Scientist: How can a binder cover exposed hydrophobic side chains when charged and polar groups lie among them? That is the problem at this largely helical site on an anti-sigma factor antagonist from Actinomycetes.

The target is MHEASVDTNDDGALRVTLRGEIDFTNSTEIHKIITDAVSERRPAAVRVDLAGVTFMDSTGIGVLVDAMRVALAAQADFRVENPTRRMLDQLRTTGLLTAFGLE

The starting minibinder, 86 residues long, is MDELEELFEEIQEEVEEVDQDSETVEKLQSYYERMLDSLKDLIRFLKENAGGNPELKRQIDPLYKYYKAFRKQYRRIIRSIERRRR

The two are predicted to dock like this:
Amino acid sequence: MHEASVDTNDDGALRVTLRGEIDFTNSTEIHKIITDAVSERRPAAVRVDLAGVTFMDSTGIGVLVDAMRVALAAQADFRVENPTRRMLDQLRTTGLLTAFGLE
Amino acid sequence: MDELEELFEEIQEEVEEVDQDSETVEKLQSYYERMLDSLKDLIRFLKENAGGNPELKRQIDPLYKYYKAFRKQYRRIIRSIERRRR
Repeated sequence: MHEASVDTNDDGALRVTLRGEIDFTNSTEIHKIITDAVSERRPAAVRVDLAGVTFMDSTGIGVLVDAMRVALAAQADFRVENPTRRMLDQLRTTGLLTAFGLE
Repeated sequence: MDELEELFEEIQEEVEEVDQDSETVEKLQSYYERMLDSLKDLIRFLKENAGGNPELKRQIDPLYKYYKAFRKQYRRIIRSIERRRR
């Protein structure tokens, strides 16, 4: 799907690239993409790249929480990368910046 | 806390917008219920496995506060949907 893609980079980290608007209409499929990739590839780290995300609602926050849960349960490091200023402000209101590696 | 309330007001607006389509409402409810389960599982995992890592230990309180606030607001939304369907 065009809102999400996964790739394994040179160091064995799984990069999850999110794009566009992340909301309840696509959150379940994004969950599946991430969960399947972690299970199949067993990466040492999961990094969720938000540079291309233009909008995220509460279900998008849930995607990030679940990605963290899946990564940590598989003994992988987890962080969120490249939020836009709007995304960073939204994530700050959740109180989850530290959990996501953003402060 | 006020910042979390703003986020949860957004959830309320989303549910009100989809209230006219029962299939969409069921999907939304299922998604939020899975999200609550995921938060609970993450908090439990951290409590059981963060023993030697202070950075992971620091995540527990913010996640737990978020979980409680989200659970409270989600229950309000579900009760509102149930009242409107009567």

Colleague: All structures and changes in binding here come from computation, not experiment. Each mutant is made from, and compared with, the best design so far, called the reference.

Scientist: What happens with tryptophan in place of Asp41, which sits on the binder's second helix and only grazes target Arg69?

Colleague: Predicted affinity increases greatly, and this mutant becomes the reference. Trp41 lies against target Arg69, Leu72 and Ala73. Its broad ring probably covers nonpolar surface beyond the reach of aspartate.

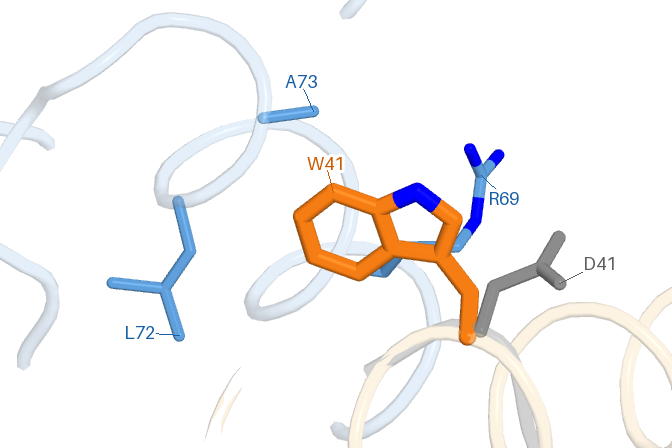
Tryptophan (orange) in place of Asp41 (gray), with target Arg69, Leu72 and Ala73 (blue). Only one of the repeated predictions is pictured each time, with dashes for its possible hydrogen bonds; some don't hold up in repeat predictions, and the text doesn't count them.

Scientist: What about valine in place of Ile11, glutamine in place of Met35, glutamate in place of Gln59 and arginine in place of Pro62? Spread over all three helices, the originals contact target Ser58, Gly62 and Asp66, Ala99, and Gly95, respectively.

Colleague: The set is predicted to be beneficial and is kept. The binder shifts, with Val11 meeting target Asp57 and Thr59. Gln35 hydrogen-bonds to target Asp66, and Glu59 to target Thr98, while Arg62 makes only glancing contact. The new bonds may help, but no replacement can be credited alone.

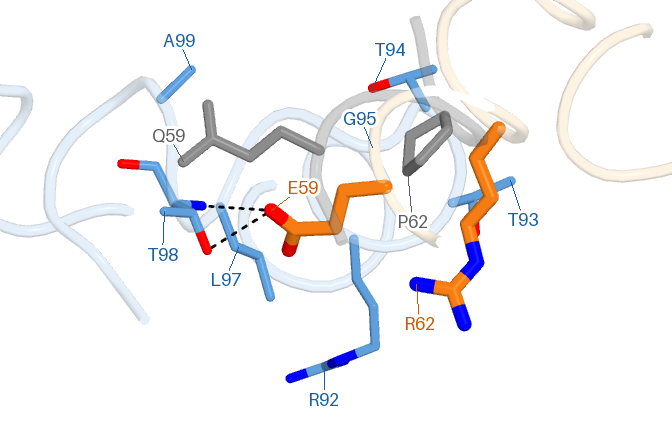
Glutamate in place of Gln59 and arginine in place of Pro62, near target Gly95, Thr98 and Ala99, with the old binder overlaid on the new pose.

Scientist: And tyrosine in place of Glu3, isoleucine in place of Leu46 and histidine in place of Leu63? Glu3 hydrogen-bonds to target Thr93, Leu46 touches target Ala99, and Leu63 meets target Leu96 and shares a backbone hydrogen bond with target Thr94.

Colleague: The calculation strongly disfavors this mutant. It yields no reliable binding arrangement, so contacts cannot explain the loss.

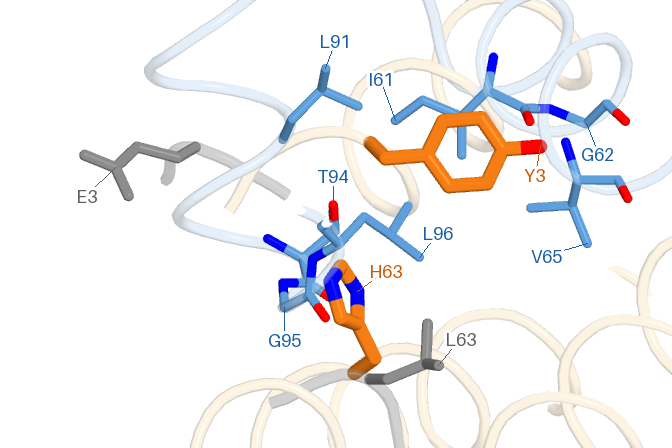
Histidine in place of Leu63 and tyrosine in place of Glu3, overlaid on the reference pose, with target Thr94, Gly95 and Leu96.

Scientist: Suppose the only replacement is tyrosine in place of Leu63, on the third helix beside target Leu96?

Colleague: Predicted binding is again sharply reduced, with no dependable placement. Both mutants with a polar ring here fare badly, suggesting that the spot suits an aliphatic side chain.

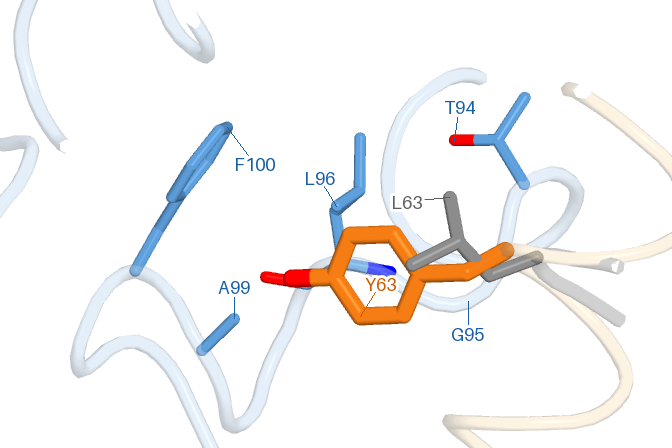
Tyrosine in place of Leu63, overlaid on the reference pose, with target Thr94, Leu96 and Phe100.

Scientist: Binder Gln35 rests on target Gly62 and hydrogen-bonds to target Asp66. What does glutamate in place of Gln35 do?

Colleague: It is predicted to destabilize the complex, so glutamine stays. Glu35 still touches the glycine but brings a negative charge near the aspartate, probably causing repulsion. Binder Leu7 also loses contacts with target Asp57 and Ser58.

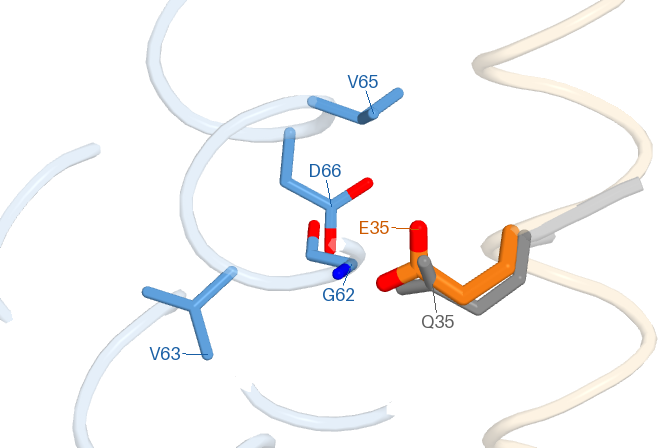
Glutamate in place of Gln35, with target Gly62 and Asp66.

Scientist: How about phenylalanine in place of Tyr66, on the third helix against target Ile61 and Thr94?

Colleague: Predicted binding improves, giving a new reference. Phe66 keeps both contacts and adds target Ser58, while binder Gln35 moves its hydrogen bond to the backbone of target Thr59. Removing the hydroxyl may spare the cost of burying a polar group.

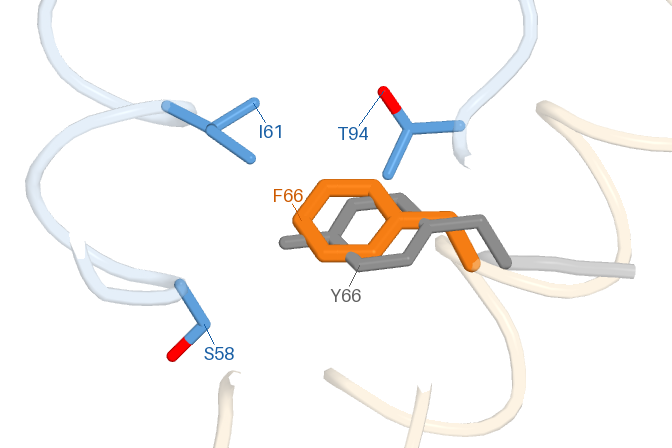
Phenylalanine in place of Tyr66, with target Ser58, Ile61 and Thr94.

Scientist: On the second helix, Ser38 hydrogen-bonds to target Asp66. What follows from methionine in place of Ser38?

Colleague: A large decrease in predicted affinity. Met38 leans on target Arg69 but loses that bond, and binder Tyr31 and Gln35 lose hydrogen bonds too. The position seems to suit something small and polar.

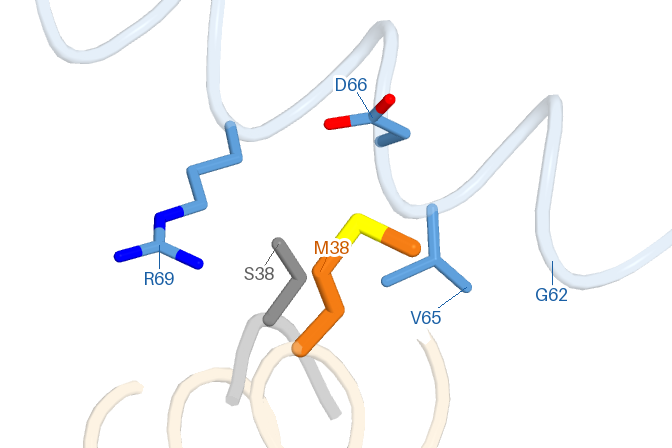
Methionine in place of Ser38, with target Asp66 and Arg69.

Scientist: Binder Trp41 now covers target Met68, Arg69 and Leu72. What about glutamate in place of Trp41?

Colleague: That is predicted to be highly deleterious. Glu41 forms a salt bridge with the arginine but gives up the methionine and leucine. The charge pair apparently cannot make up for the lost nonpolar contact.

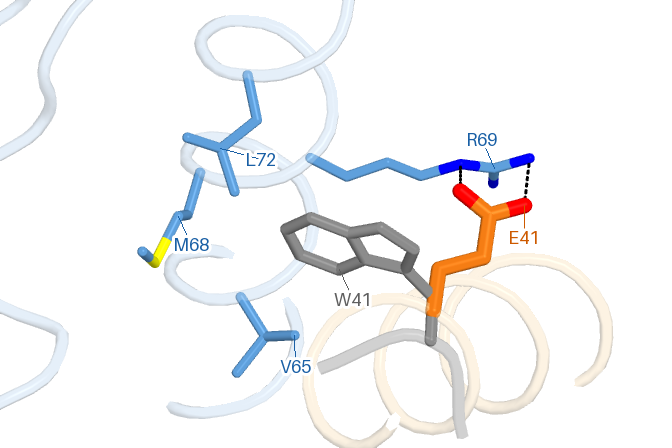
Glutamate in place of Trp41, with target Met68, Arg69 and Leu72.

Scientist: And proline in place of Trp41, over the same three target residues?

Colleague: Predicted affinity falls steeply, so tryptophan remains. Pro41 makes no lasting contact with the target. Losing the large ring is a likely cause, and proline may also distort the helix.

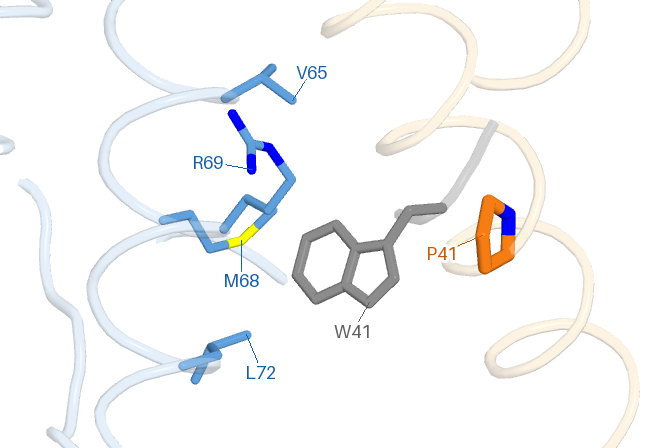
Proline in place of Trp41, with target Met68, Arg69 and Leu72.

Scientist: Consider leucine in place of Glu10, methionine in place of Gln35 and glutamate in place of Leu42. Glu10 brushes target Phe55, Gln35 contacts target Thr59 and Gly62, and Leu42 sits against target Val65 and Met68.

Colleague: This mutant is strongly disfavored by the calculation, and its placement is uncertain. Putting a charge against valine and methionine could be costly, but that replacement is not isolated.

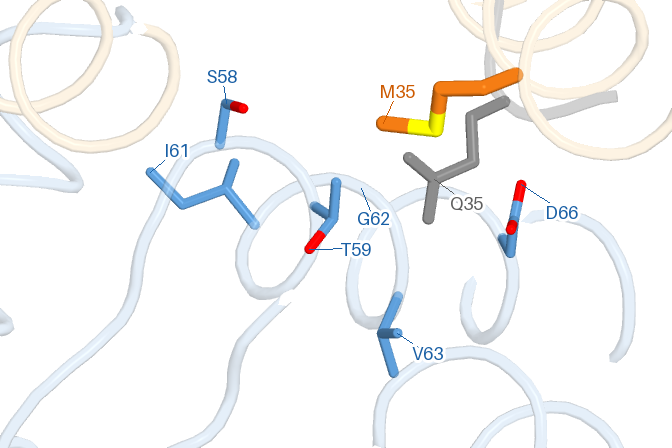
Methionine in place of Gln35, overlaid on the reference pose, with target Thr59, Gly62 and Asp66.

Scientist: What of alanine in place of Val15, asparagine in place of Ser38, leucine in place of Phe66 and methionine in place of Phe70? Val15 touches target Phe24, and Ser38 bonds to target Asp66. Both binder rings meet target Ser58, with Phe66 also reaching target Ile61 and Thr94.

Colleague: Together they are predicted to destabilize the complex greatly. Asn38 hydrogen-bonds to target Asp66 and Arg69, but Ala15 and Met70 make no consistent contact, and Leu66 retains only target Thr94. Lost packing probably outweighs the polar gains.

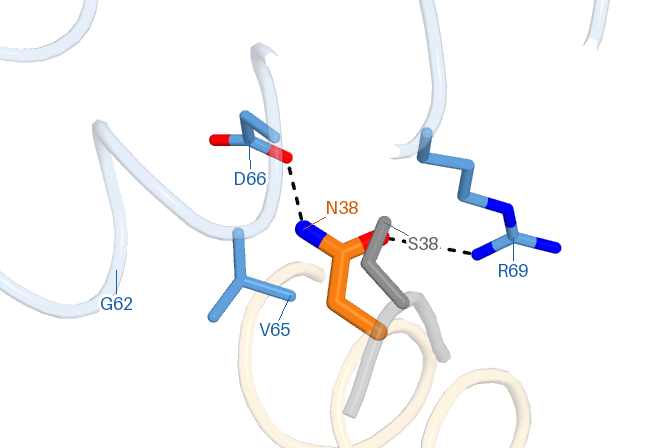
Asparagine in place of Ser38, with target Val65, Asp66 and Arg69.

Scientist: How do lysine in place of Glu14, leucine in place of Tyr31 and glutamate in place of Asp37 fare? Glu14, on the first helix, lies near target Asp23 and Asp57. On the second, Tyr31 contacts target Ser27 and Thr28, and Asp37 grazes target Arg69.

Colleague: Predicted affinity increases, and all three enter the reference. Lys14 forms a salt bridge with target Asp23 and touches target Phe24. Leu31 fits against target Phe24, Ser27 and Thr59, while Glu37 stays peripheral. Turning repulsion into attraction plausibly helps, though the new packing may matter too.

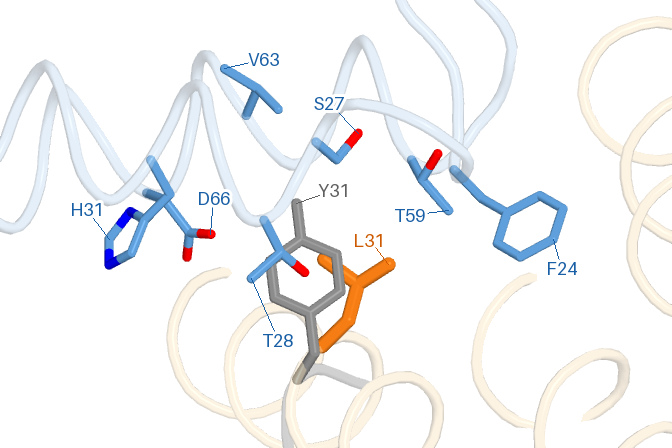
Leucine in place of Tyr31, with target Phe24, Ser27 and Thr59.

Scientist: Take histidine in place of Glu3, tyrosine in place of Glu37 and arginine in place of Glu55. Glu3 bonds to target Thr93, Glu37 skims target Arg69, and Glu55 has no regular target partner.

Colleague: Predicted binding is essentially unchanged, so the reference stands. His3 loses the hydrogen bond, Tyr37 settles against the target arginine, and Arg55 just reaches target Thr98 and Glu103. Small gains and losses may cancel.

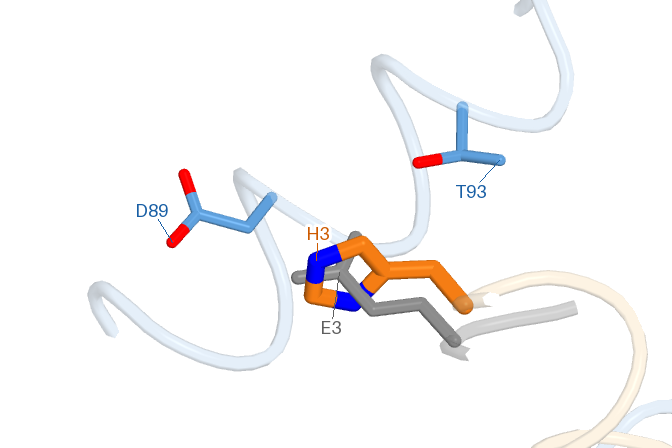
Histidine in place of Glu3, with target Asp89 and Thr93.

Scientist: And valine in place of Gln20, a binder loop residue with no sustained target contact?

Colleague: It is predicted to be neutral and is not kept. Val20 also stays clear of the target, which probably explains the result.

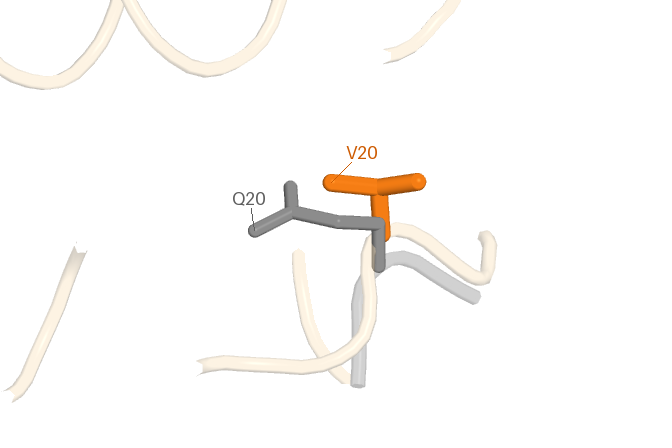
Valine in place of Gln20, with no target residue near enough to draw.

Scientist: What about threonine in place of Leu56, tyrosine in place of Arg62 and leucine in place of Phe70, all on the third helix? Leu56 touches target Thr98, Arg62 target Thr93 and Gly95, and Phe70 target Ser58 and Thr59.

Colleague: Predicted affinity stays about level, and the reference is retained. Thr56 and Leu70 make only faint contact, and Tyr62 keeps target Gly95. These positions appear tolerant, although the thinner contacts do not explain why.

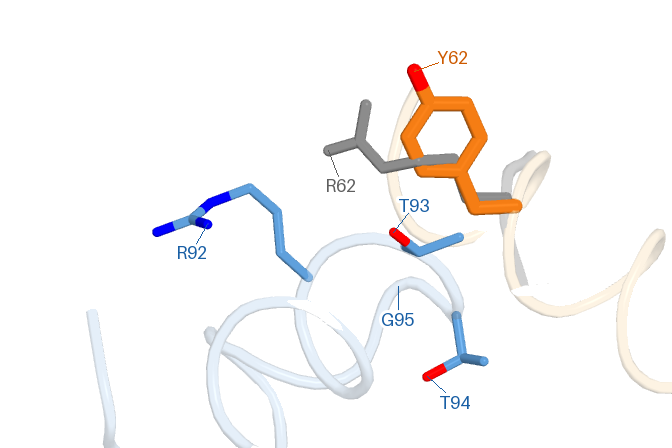
Tyrosine in place of Arg62, with target Thr93 and Gly95.

Scientist: What happens with tryptophan in place of Glu10, asparagine in place of Gln35, tyrosine in place of Glu37 and serine in place of Arg62? Glu10 now rests on target Phe55, Gln35 bonds to the backbone of target Thr59, Glu37 brushes target Arg69, and Arg62 meets target Thr93 and Gly95.

Colleague: The combination is predicted to be severely deleterious, and no trustworthy arrangement emerges. Asparagine may be too short for glutamine's hydrogen bond, but the cause is unresolved.

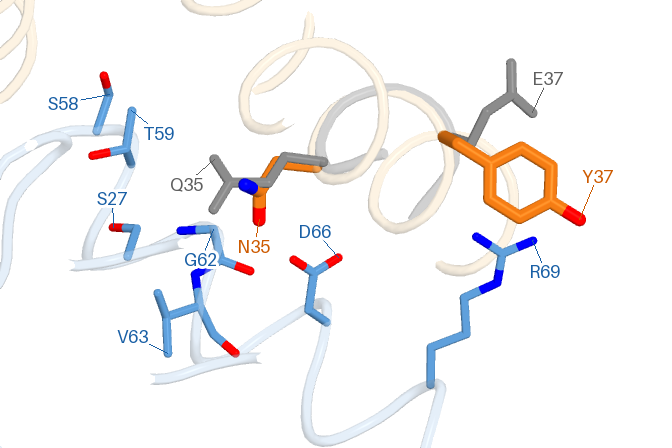
Asparagine in place of Gln35 and tyrosine in place of Glu37, overlaid on the reference pose, with target Thr59, Asp66 and Arg69.

Scientist: Which design comes out best overall?

Colleague: The one carrying Val11, Lys14, Leu31, Gln35, Glu37, Trp41, Glu59, Arg62 and Phe66. Its predicted binding is greatly improved over the start, and its interface is modelled with confidence.

Its sequence is MDELEELFEEVQEKVEEVDQDSETVEKLQSLYERQLESLKWLIRFLKENAGGNPELKREIDRLYKFYKAFRKQYRRIIRSIERRRR

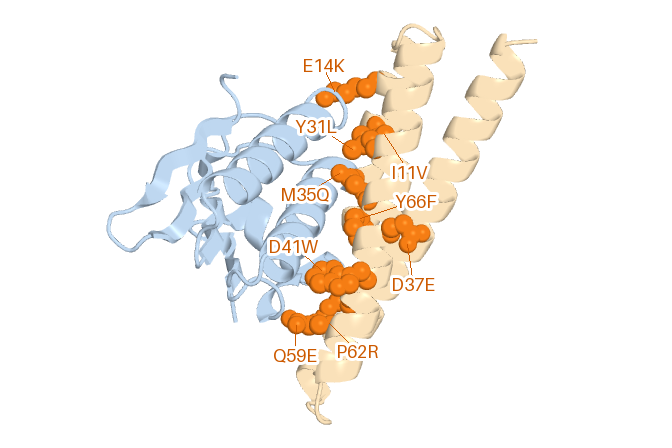
The final complex, with the target pale blue, the binder pale orange and side chains that differ from the start as orange spheres.

Scientist: So what does this target want from a binder?

Colleague: The clearest predictions come from single replacements. They favor tryptophan at binder position 41, over target Met68, Arg69 and Leu72; leucine at 63, beside target Leu96; and phenylalanine at 66, against target Ile61. Near target Asp66, they favor neutral hydrogen-bonding side chains, namely glutamine at binder position 35 and the small serine at 38.

Grouped replacements give less direct support for a positive charge at binder position 14 near target Asp23, a hydrogen-bond partner at 59 for target Thr98, and nonpolar side chains at 15 and 31 around target Phe24 and at 42 against target Val65.

The predictions disfavor an acid at binder position 35, methionine's bulk at 38, a polar ring at 63, and giving up the broad packing at 41, even for a salt bridge.